Side-chain substitutions in a minibinder against a Chamaesiphon nuclease-domain protein

Target sequence: MSKIGVNTGKVFEQLFDTVLPAQGYRILTKDEYSPFLVPTISGGKHLPDRVIETPDLRWLILSKKWQETAGTAEQKVPFEIIKLIDAIKNSNGKFPYAYLIIGGEGWTPKLKEAYLNGDLNEYINGTELVKVINPERFLTLINRKFL

Starting binder sequence: MKSPEEEREIAEQILLQLLALAVTTGFSDEEIRRAVERAREAVPNEEAYRAFMFAYRFLKRIAESGDASETTELVLSEAEEEIRDGEFRELLSQ

Predicted complex (target, then binder):
């Protein structure tokens, strides 16, 4: 019998695309936000998964790292955080902070907890600009309109 | 007979619909109960059952952290009633 698992990353992406507008967040098109994303430390323009506009007109970068089973996505989190910090700092104030949503059941538990607790702040300057969050908490913030 | 892809899509829809319902406002208690009941009735196989149970456990974690809205708590409560249903329990015993 095949173990056909649900692709939770795909489902949560669709969920956020559904619930964000319902709670008054506008999902921006690439044409709207791309002029504010200049080439960064990686040498090219890094396109985020989404950019949203809050009801009070803030523009927030949303990025996801999803790992359904053990893999390498968890190792890429520090560089993703650095790229997000760079994008924020070079935006002339357009992006005040970003969310990095980490999900799926394949993470090394101690590492996932360290990311969620902000432990990288001891090693990387500027991590306060990137809110590392699990899907449960992110959904709660959407529902309460606290993004 | 549904293909594996069609079964996965049904399971993904069940997961999506239950989670989205948890953040929806403006529905009456009866409308929420019917929506959870419909999601449960759409469970035709083990993959869909796992999706329903995933949604339930996900919402339960939100409630246990103290962050659940009243809508989330109601969806969770109605899902618990459907899990206890005899027909749903029959699916579990297969």
């Amino acid at each position: 019998m095949s173990k056909i698992g649900v692709n939770t990353g795909k489902v949560f992406e669709q969920l956020f695309d559904t619930v964000l507008p319902a709670q008054g967040y506008r999902i921006l098109t690439k044409d709207e936000y791309s002029p504010f994303l200049v080439p960064t430390i990686s040498g090219g323009k890094h396109l985020p998964d989404r950019v949203i506009e809050t009801p009070d007109l803030r523009w927030l970068i949303l990025s996801k790292k999803w790992q359904e089973t053990a893999g390498t996505a968890e190792q890429k989190v520090p560089f993703e955080i650095i790229k997000l910090i760079d994008a924020i700092k070079n935006s002339n104030g357009k992006f005040p902070y970003a969310y990095l949503i980490i999900g799926g059941e394949g993470w090394t538990p101690k590492l996932k907890e360290a990311y969620l607790n902000g432990d990288l702040n001891e090693y990387i300057n500027g991590t306060e600009l990137v809110k590392v969050i699990n899907p449960e908490r992110f959904l709660t913030l959407i529902n309460r309109k606290f993004l | 007979m549904k293909s594996p892809e069609e079964e996965r899509e049904i399971a993904e829809q069940i997961l999506l619909q239950l989670l989205a319902l948890a953040v929806t406002t403006g529905f009456s208690d009866e409308e929420i109960r019917r929506a959870v009941e419909r999601a449960r009735e759409a469970v035709p196989n083990e993959e869909a059952y796992r999706a329903f149970m995933f949604a339930y456990r996900f919402l339960k974690r939100i409630a246990e952290s103290g962050d659940a809205s009243e809508t989330t708590e109601l969806v969770l409560s109605e899902a618990e009633e459907e899990i206890r249903d005899g027909e749903f329990r029959e699916l579990l015993s297969q």

The target was a PD-(D/E)XK nuclease domain-containing protein from Chamaesiphon, possibly just one domain of it, and the binder was a helical miniprotein of 94 residues. Every structure and binding effect described here was predicted, and nothing was measured.

The site on the target was mostly helical. V11, F12, L15, V19, P135 and L139 formed a hydrophobic patch, accompanied by an N-terminal loop carrying I4 and V6 and by the charged residues K10, E105, E136, R137 and R144. The starting binder met it with E12, L15, L16 and L19 from helix 1, with F54, F58, R61 and I62 from helix 3, and with D67 from the following loop. Each mutant was built on, and compared with, the best design up to that point, which I call the baseline.

1. Once A51->D and D67->Y were introduced, the predicted interaction with the target weakened sharply. No reliable bound structure emerged, so only the old contacts offer clues. Binder D67 had formed salt bridges with target R137 and R144, which tyrosine cannot do. A51 had no stable target contact, but aspartate is a poor helix former and may have unsettled helix 3. Either could have been responsible, and the starting design remained the baseline.

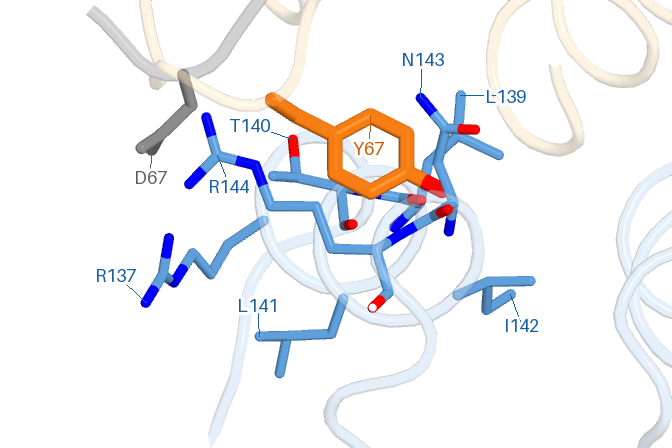
D67->Y overlaid on the earlier pose near target R137, T140 and R144, with the old side chain in gray, the new one in orange and target residues in blue. The close-ups each come from a single predicted structure, whose polar contacts are dashed; the description keeps to bonds found in a majority of the models.

2. With L15->W, L19->D and F54->I in place, the binder was predicted to fall far short of the baseline, and it could not be placed with confidence. Binder L15 had rested on target V11, binder L19 on target F12 and L15, and binder F54 on target T8, F12 and E105. Burying a carboxylate at position 19 was probably costly, although the bulky tryptophan or the lost phenyl ring could also have spoiled the fit.

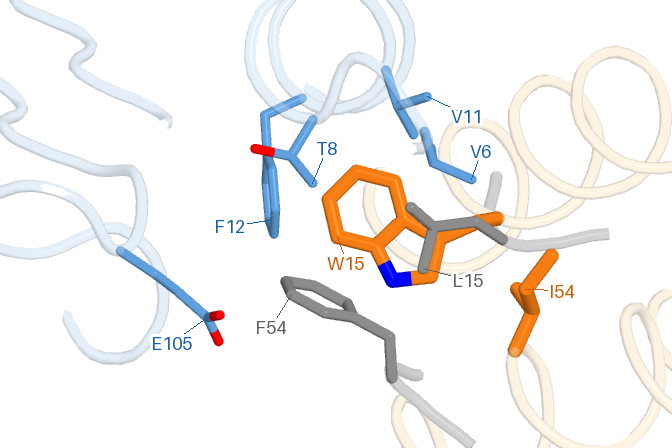
F54->I and L15->W overlaid on the earlier pose, with target V6, T8, V11, F12 and E105.

3. When V23->N and R50->K were introduced, the modelled complex was tighter. On helix 1, V23 had only grazed the target, whereas asparagine packed against target L139 and hydrogen-bonded to N143. On helix 3, R50 had brushed target K3, while lysine lay against target I4. An amide suits a polar partner at the edge of a hydrophobic patch, and lysine's methylenes can cover a nonpolar residue, so either may have helped. Both were carried forward.

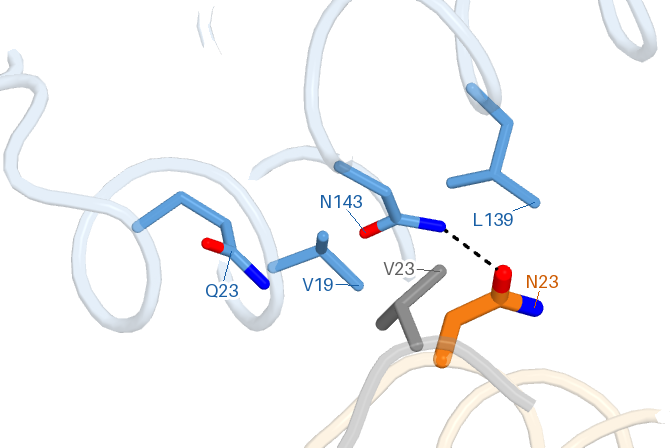
V23->N with target V19, Q23, L139 and N143.

4. Predicted affinity after E12->Y, A51->H and R61->E stood far below the baseline's, with no dependable binding mode. Binder E12 had paired with target K10 while packing against V6 and V11, and binder R61 had paired with target E136. Glutamate at 61 would face a like charge, a plausible penalty. Histidine might also have been too large where A51 skimmed target I4, so the blame could not be narrowed down.

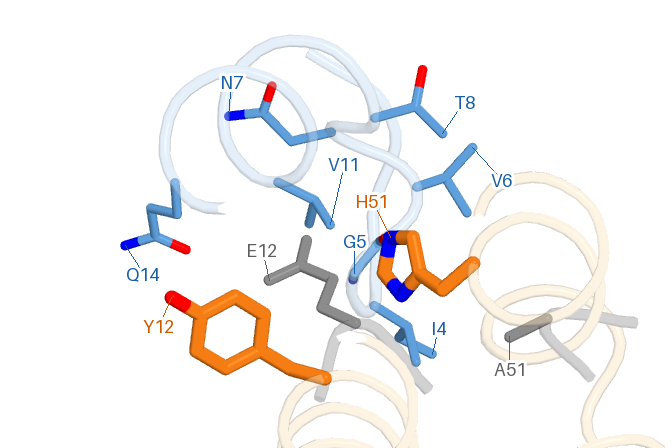
E12->Y and A51->H with target I4, V6, T8, V11 and Q14.

5. Once F54->L and R61->N went into helix 3, the computed interaction became much weaker and the pose uncertain. Binder F54 had covered target I4, T8 and F12, and leucine offers less surface and no flat ring. Asparagine is shorter than arginine and neutral, so it could not keep the salt bridge to target E136. Both positions had now figured in repeated large losses, though never alone.

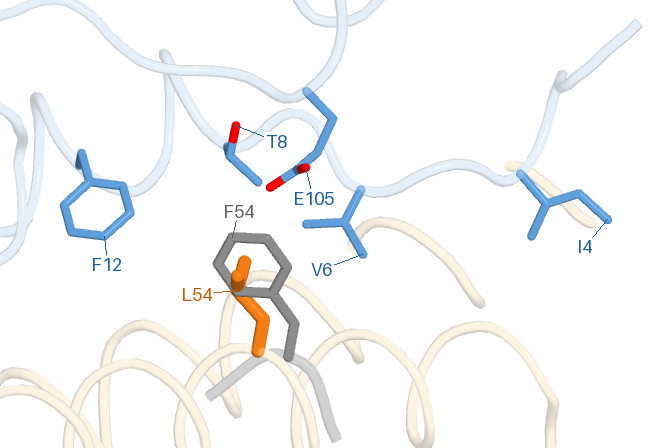
F54->L with target I4, V6, T8, F12 and E105.

6. With R8->E, I62->R and D67->S in place, the binder was predicted to underperform the baseline badly. Binder R8, on helix 1, had lain against target G5, binder I62 against target E136, and binder D67 had bridged to target R137 and R144. The pose shifted, and none of the new residues held a stable contact. Placing an arginine near target E136 therefore produced no salt bridge, and giving up the aspartate may have released an anchor.

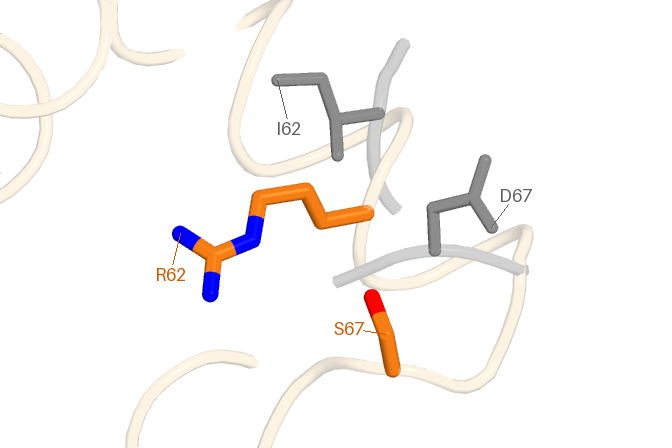
D67->S and I62->R, with the old binder overlaid on the new pose and no target residue near enough to draw.

7. K2->L and I62->M together gave a tighter predicted complex, and both entered the baseline. Methionine kept isoleucine's contact with target E136 and also reached L139, presumably because its unbranched, flexible chain extends farther over the hydrophobic patch. Position 2, in the binder's N-terminal loop, had no lasting contact before or after. That makes M62 the easier explanation, although it was not tested alone.

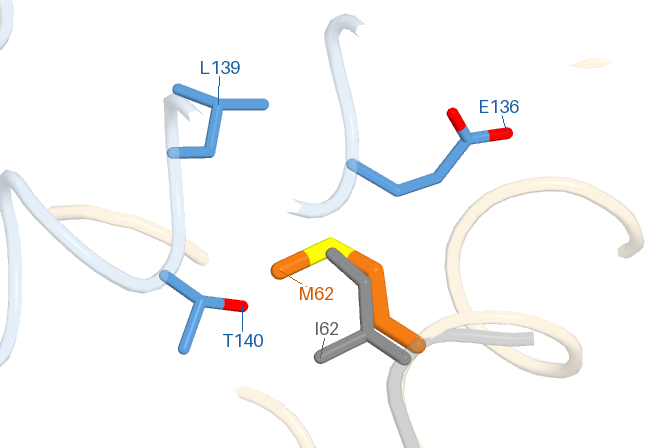
I62->M with target E136, L139 and T140.

8. Expected affinity after R8->F and F58->H dropped far below that of the baseline, and no convincing complex formed. Binder R8 had been only lightly in touch with target G5 and V6, but F58, on helix 3, had nestled among target F12, P135, E136 and L139. The smaller, more polar histidine probably suited those largely nonpolar surroundings poorly, though an effect of F8 cannot be excluded.

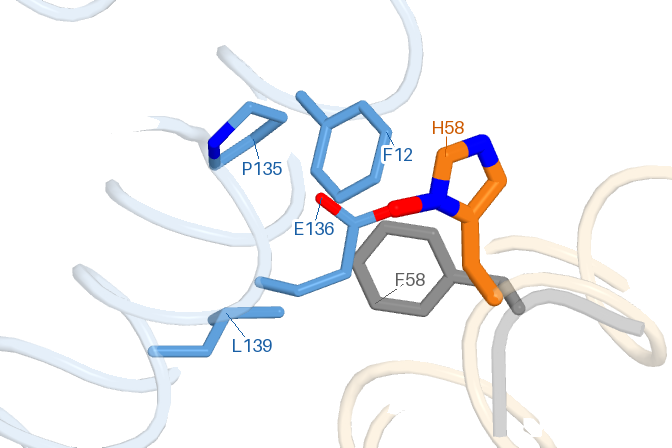
F58->H with target F12, P135, E136 and L139.

9. Once R8->M and E12->D were made on helix 1, the predicted interaction weakened. Methionine settled against target G5 and V6, which arginine had only skimmed. Aspartate, one methylene shorter than glutamate, kept the packing against target V6 and V11 but lost the salt bridge to K10. That was the visible loss, but this pair did not establish it as the cause.

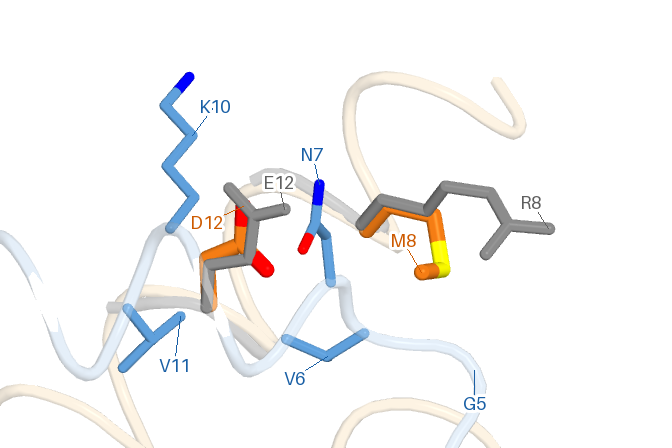
E12->D and R8->M with target G5, V6, N7, K10 and V11.

10. With R8->K, T25->P and A42->K in place, the binder was predicted to outbind the baseline, and all three were kept. Glancing contacts became firmer, with binder K8 against target V6 and the loop residue P25 against target Q23. The backbone of binder A68 also gained a hydrogen bond to target R144. Proline may have helped by stiffening its loop, while position 42, on helix 2, never engaged the target. Their separate shares remained unknown.

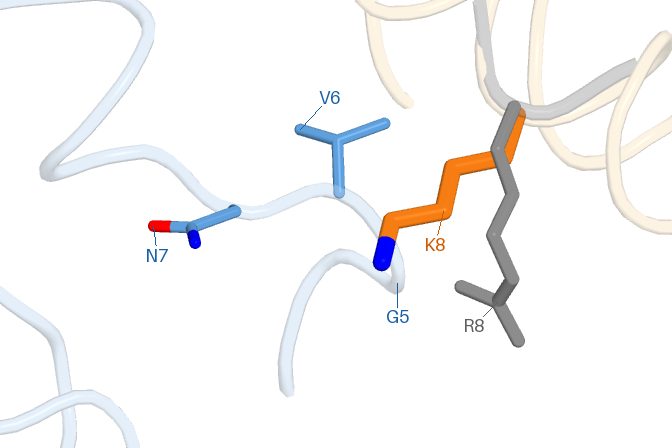
R8->K with target G5, V6 and N7.

11. When F54->Y, R89->Q and E90->R were introduced, the modelled complex was about as tight as before, so the baseline stayed. Tyrosine preserved the contacts with target I4, T8 and F12 and added one with E105, suggesting that the ring still did its job and the hydroxyl had room. Binder positions 89 and 90, on helix 5, had no stable target contact in either form.

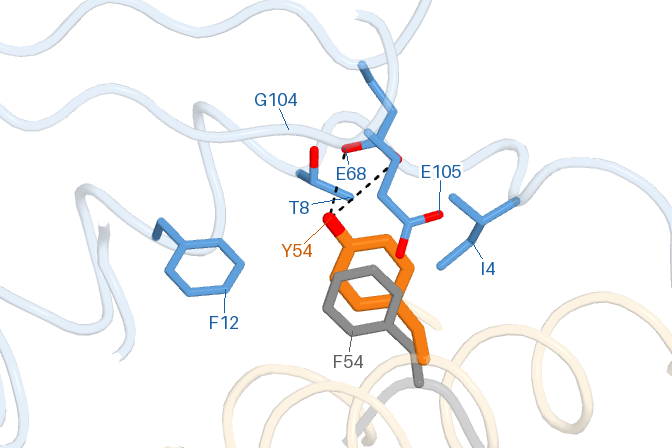
F54->Y with target I4, T8, F12 and E105.

12. Computed affinity after I32->V, F54->Y and E64->D stood roughly level with the baseline's, and none was kept. Binder Y54 again covered phenylalanine's patch, and this time it also hydrogen-bonded to target E68, while binder R57 gained a salt bridge to target E105. Positions 32 (helix 2) and 64 (helix 3) did not engage the target. New polar contacts must repay the cost of shedding water, which may be why these brought no clear gain.

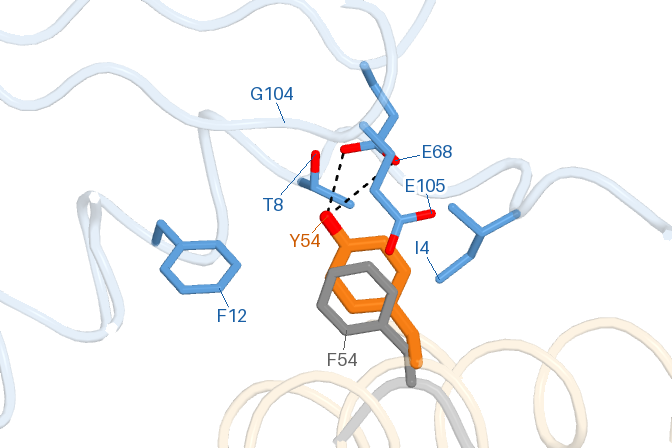
F54->Y with target I4, T8, F12, E68 and E105.

13. Once T24->V and F54->Y were introduced, the predicted interaction persisted at about the same strength. In the binder loop, valine packed against target V19 and A22, which threonine had merely brushed. Binder Y54 again added a hydrogen bond to target E68, and binder R57 and R61 both bridged to target E105. However, binder N23 lost its packing against target N143, and binder A68 its hydrogen bond to target R144. Gains and losses may have cancelled, and the baseline was retained.

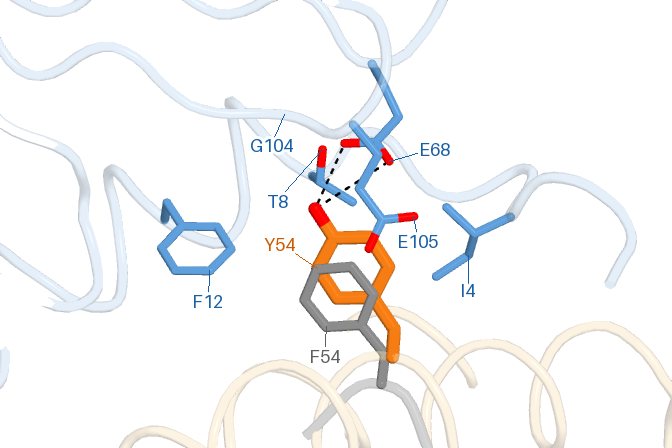
F54->Y with target I4, T8, F12, E68, G104 and E105.

14. With T24->V, E70->P and V75->T in place, predicted binding was far poorer than the baseline's, with no trustworthy pose. The contacts did not explain this. Binder T24 had only grazed target V19, A22 and Q23, valine had just been tolerated there, and neither E70 nor V75 had held the target. Both of those lay in helix 4, so a disturbance of the binder's own fold is one possibility.

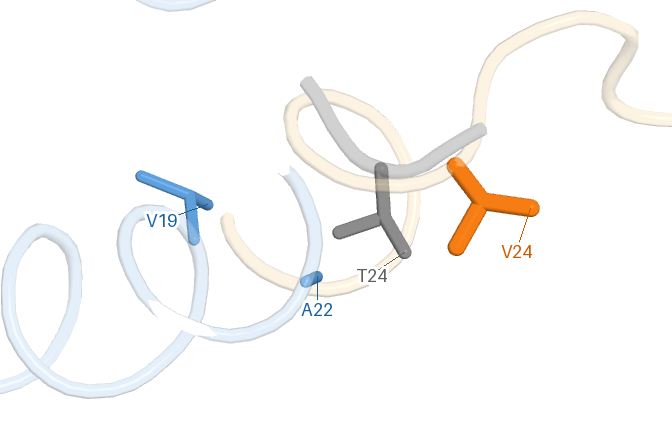
T24->V overlaid on the earlier pose, with target V19 and A22.

15. When A20->I and E70->P were introduced, the predicted complex was neither clearly tighter nor weaker, and the baseline held. On helix 1, isoleucine packed against target L15 and T18, which alanine had hardly reached. Binder D67 gained packing against target R144, while binder A68 lost its hydrogen bond there. P70 made no stable contact and was tolerated, which points to V75->T, or the combination, as the trouble in mutant 14.

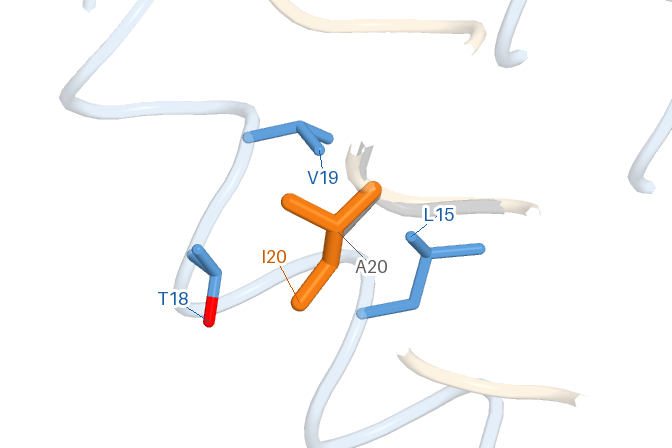
A20->I with target L15, T18 and V19.

16. Modelled affinity after E12->R and A20->I was about level with the baseline's, and neither was adopted. Arginine gave up the salt bridge to target K10, but kept the packing against V6 and V11 and hydrogen-bonded to Q14. Binder I20 again met target L15 and T18. Binder D67 packed against target R144, though it and A68 lost their backbone hydrogen bonds to that residue. A negative charge at position 12 thus seemed dispensable here, perhaps because the new contacts compensated.

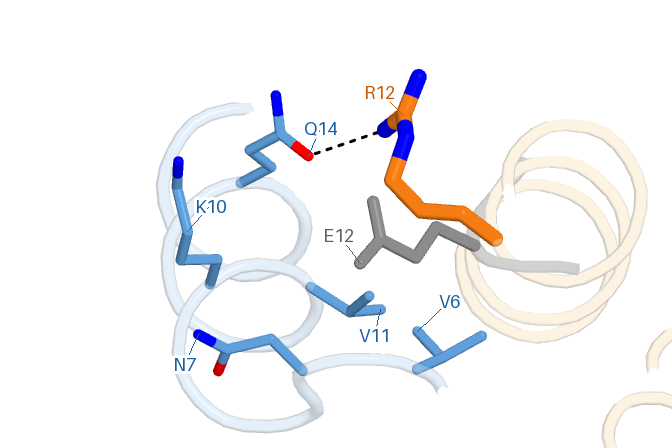
E12->R with target V6, N7, K10, V11 and Q14.

17. Once L18->A and N45->S were introduced, the predicted interaction weakened greatly, and the binder had no well-defined placement. Neither L18, on helix 1, nor N45, in a loop, had been in stable contact with the target, so the interface offered no explanation. Trimming the leucine may have left a cavity within the binder, or the serine may have altered the loop.

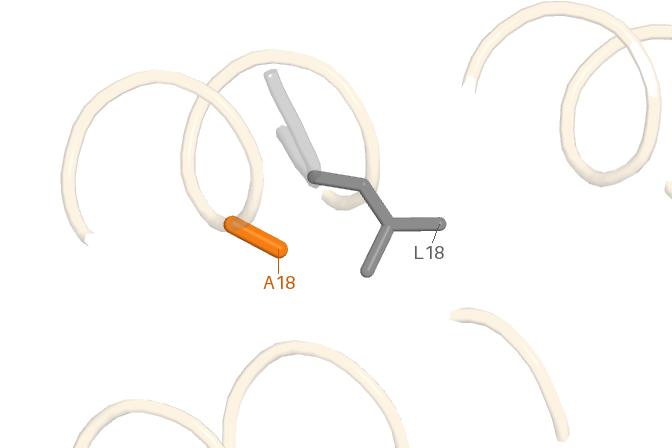
L18->A, with no target residue near enough to draw.

The best design overall was mutant 10, which carried K2->L, R8->K, V23->N, T25->P, A42->K, R50->K and I62->M. It was predicted to bind far better than the starting design, and its interface was modelled with confidence.

Final binder sequence: MLSPEEEKEIAEQILLQLLALANTPGFSDEEIRRAVERAREKVPNEEAYKAFMFAYRFLKRMAESGDASETTELVLSEAEEEIRDGEFRELLSQ

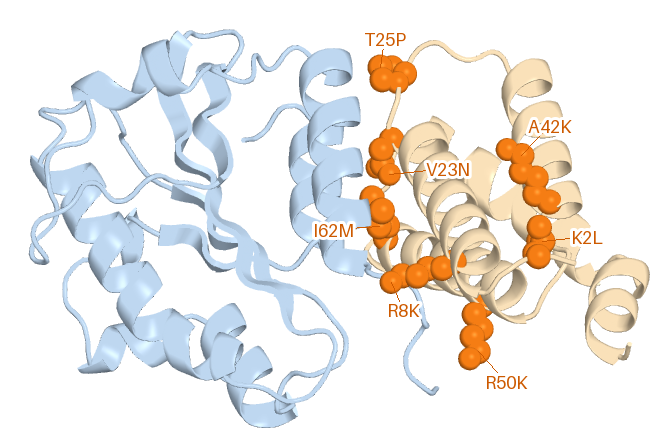
The final complex, with the target in pale blue, the binder in pale orange and the side chains that differ from the start as orange spheres.

For this target, the predictions favor a hydrophobic center, with binder L15, L16 and L19 over target V11, F12 and L15, and aromatic rings at binder positions 54 and 58 against target F12. Phenylalanine or tyrosine served at 54, phenylalanine at 58, and methionine at 62 extended the packing to target L139.

Around that center, they favor keeping binder R61 opposite target E136, binder D67 beside target R137 and R144, and an asparagine at 23 for target N143. Lysines at binder positions 8 and 50 and proline at 25 accompanied gains, and position 12 accepted a long side chain of either charge. Extra contacts from binder I20, V24 or Y54 brought no clear benefit.

Since every mutant combined substitutions, the warnings are inferences. The predictions argue against charged or polar residues at binder positions 19 and 58, aliphatic replacements at 54, aspartate or histidine at 51, and loss of the charges at 61 and 67. They also favor leaving binder L18, N45 and V75 alone, since residues that never grip the target may still support those that do.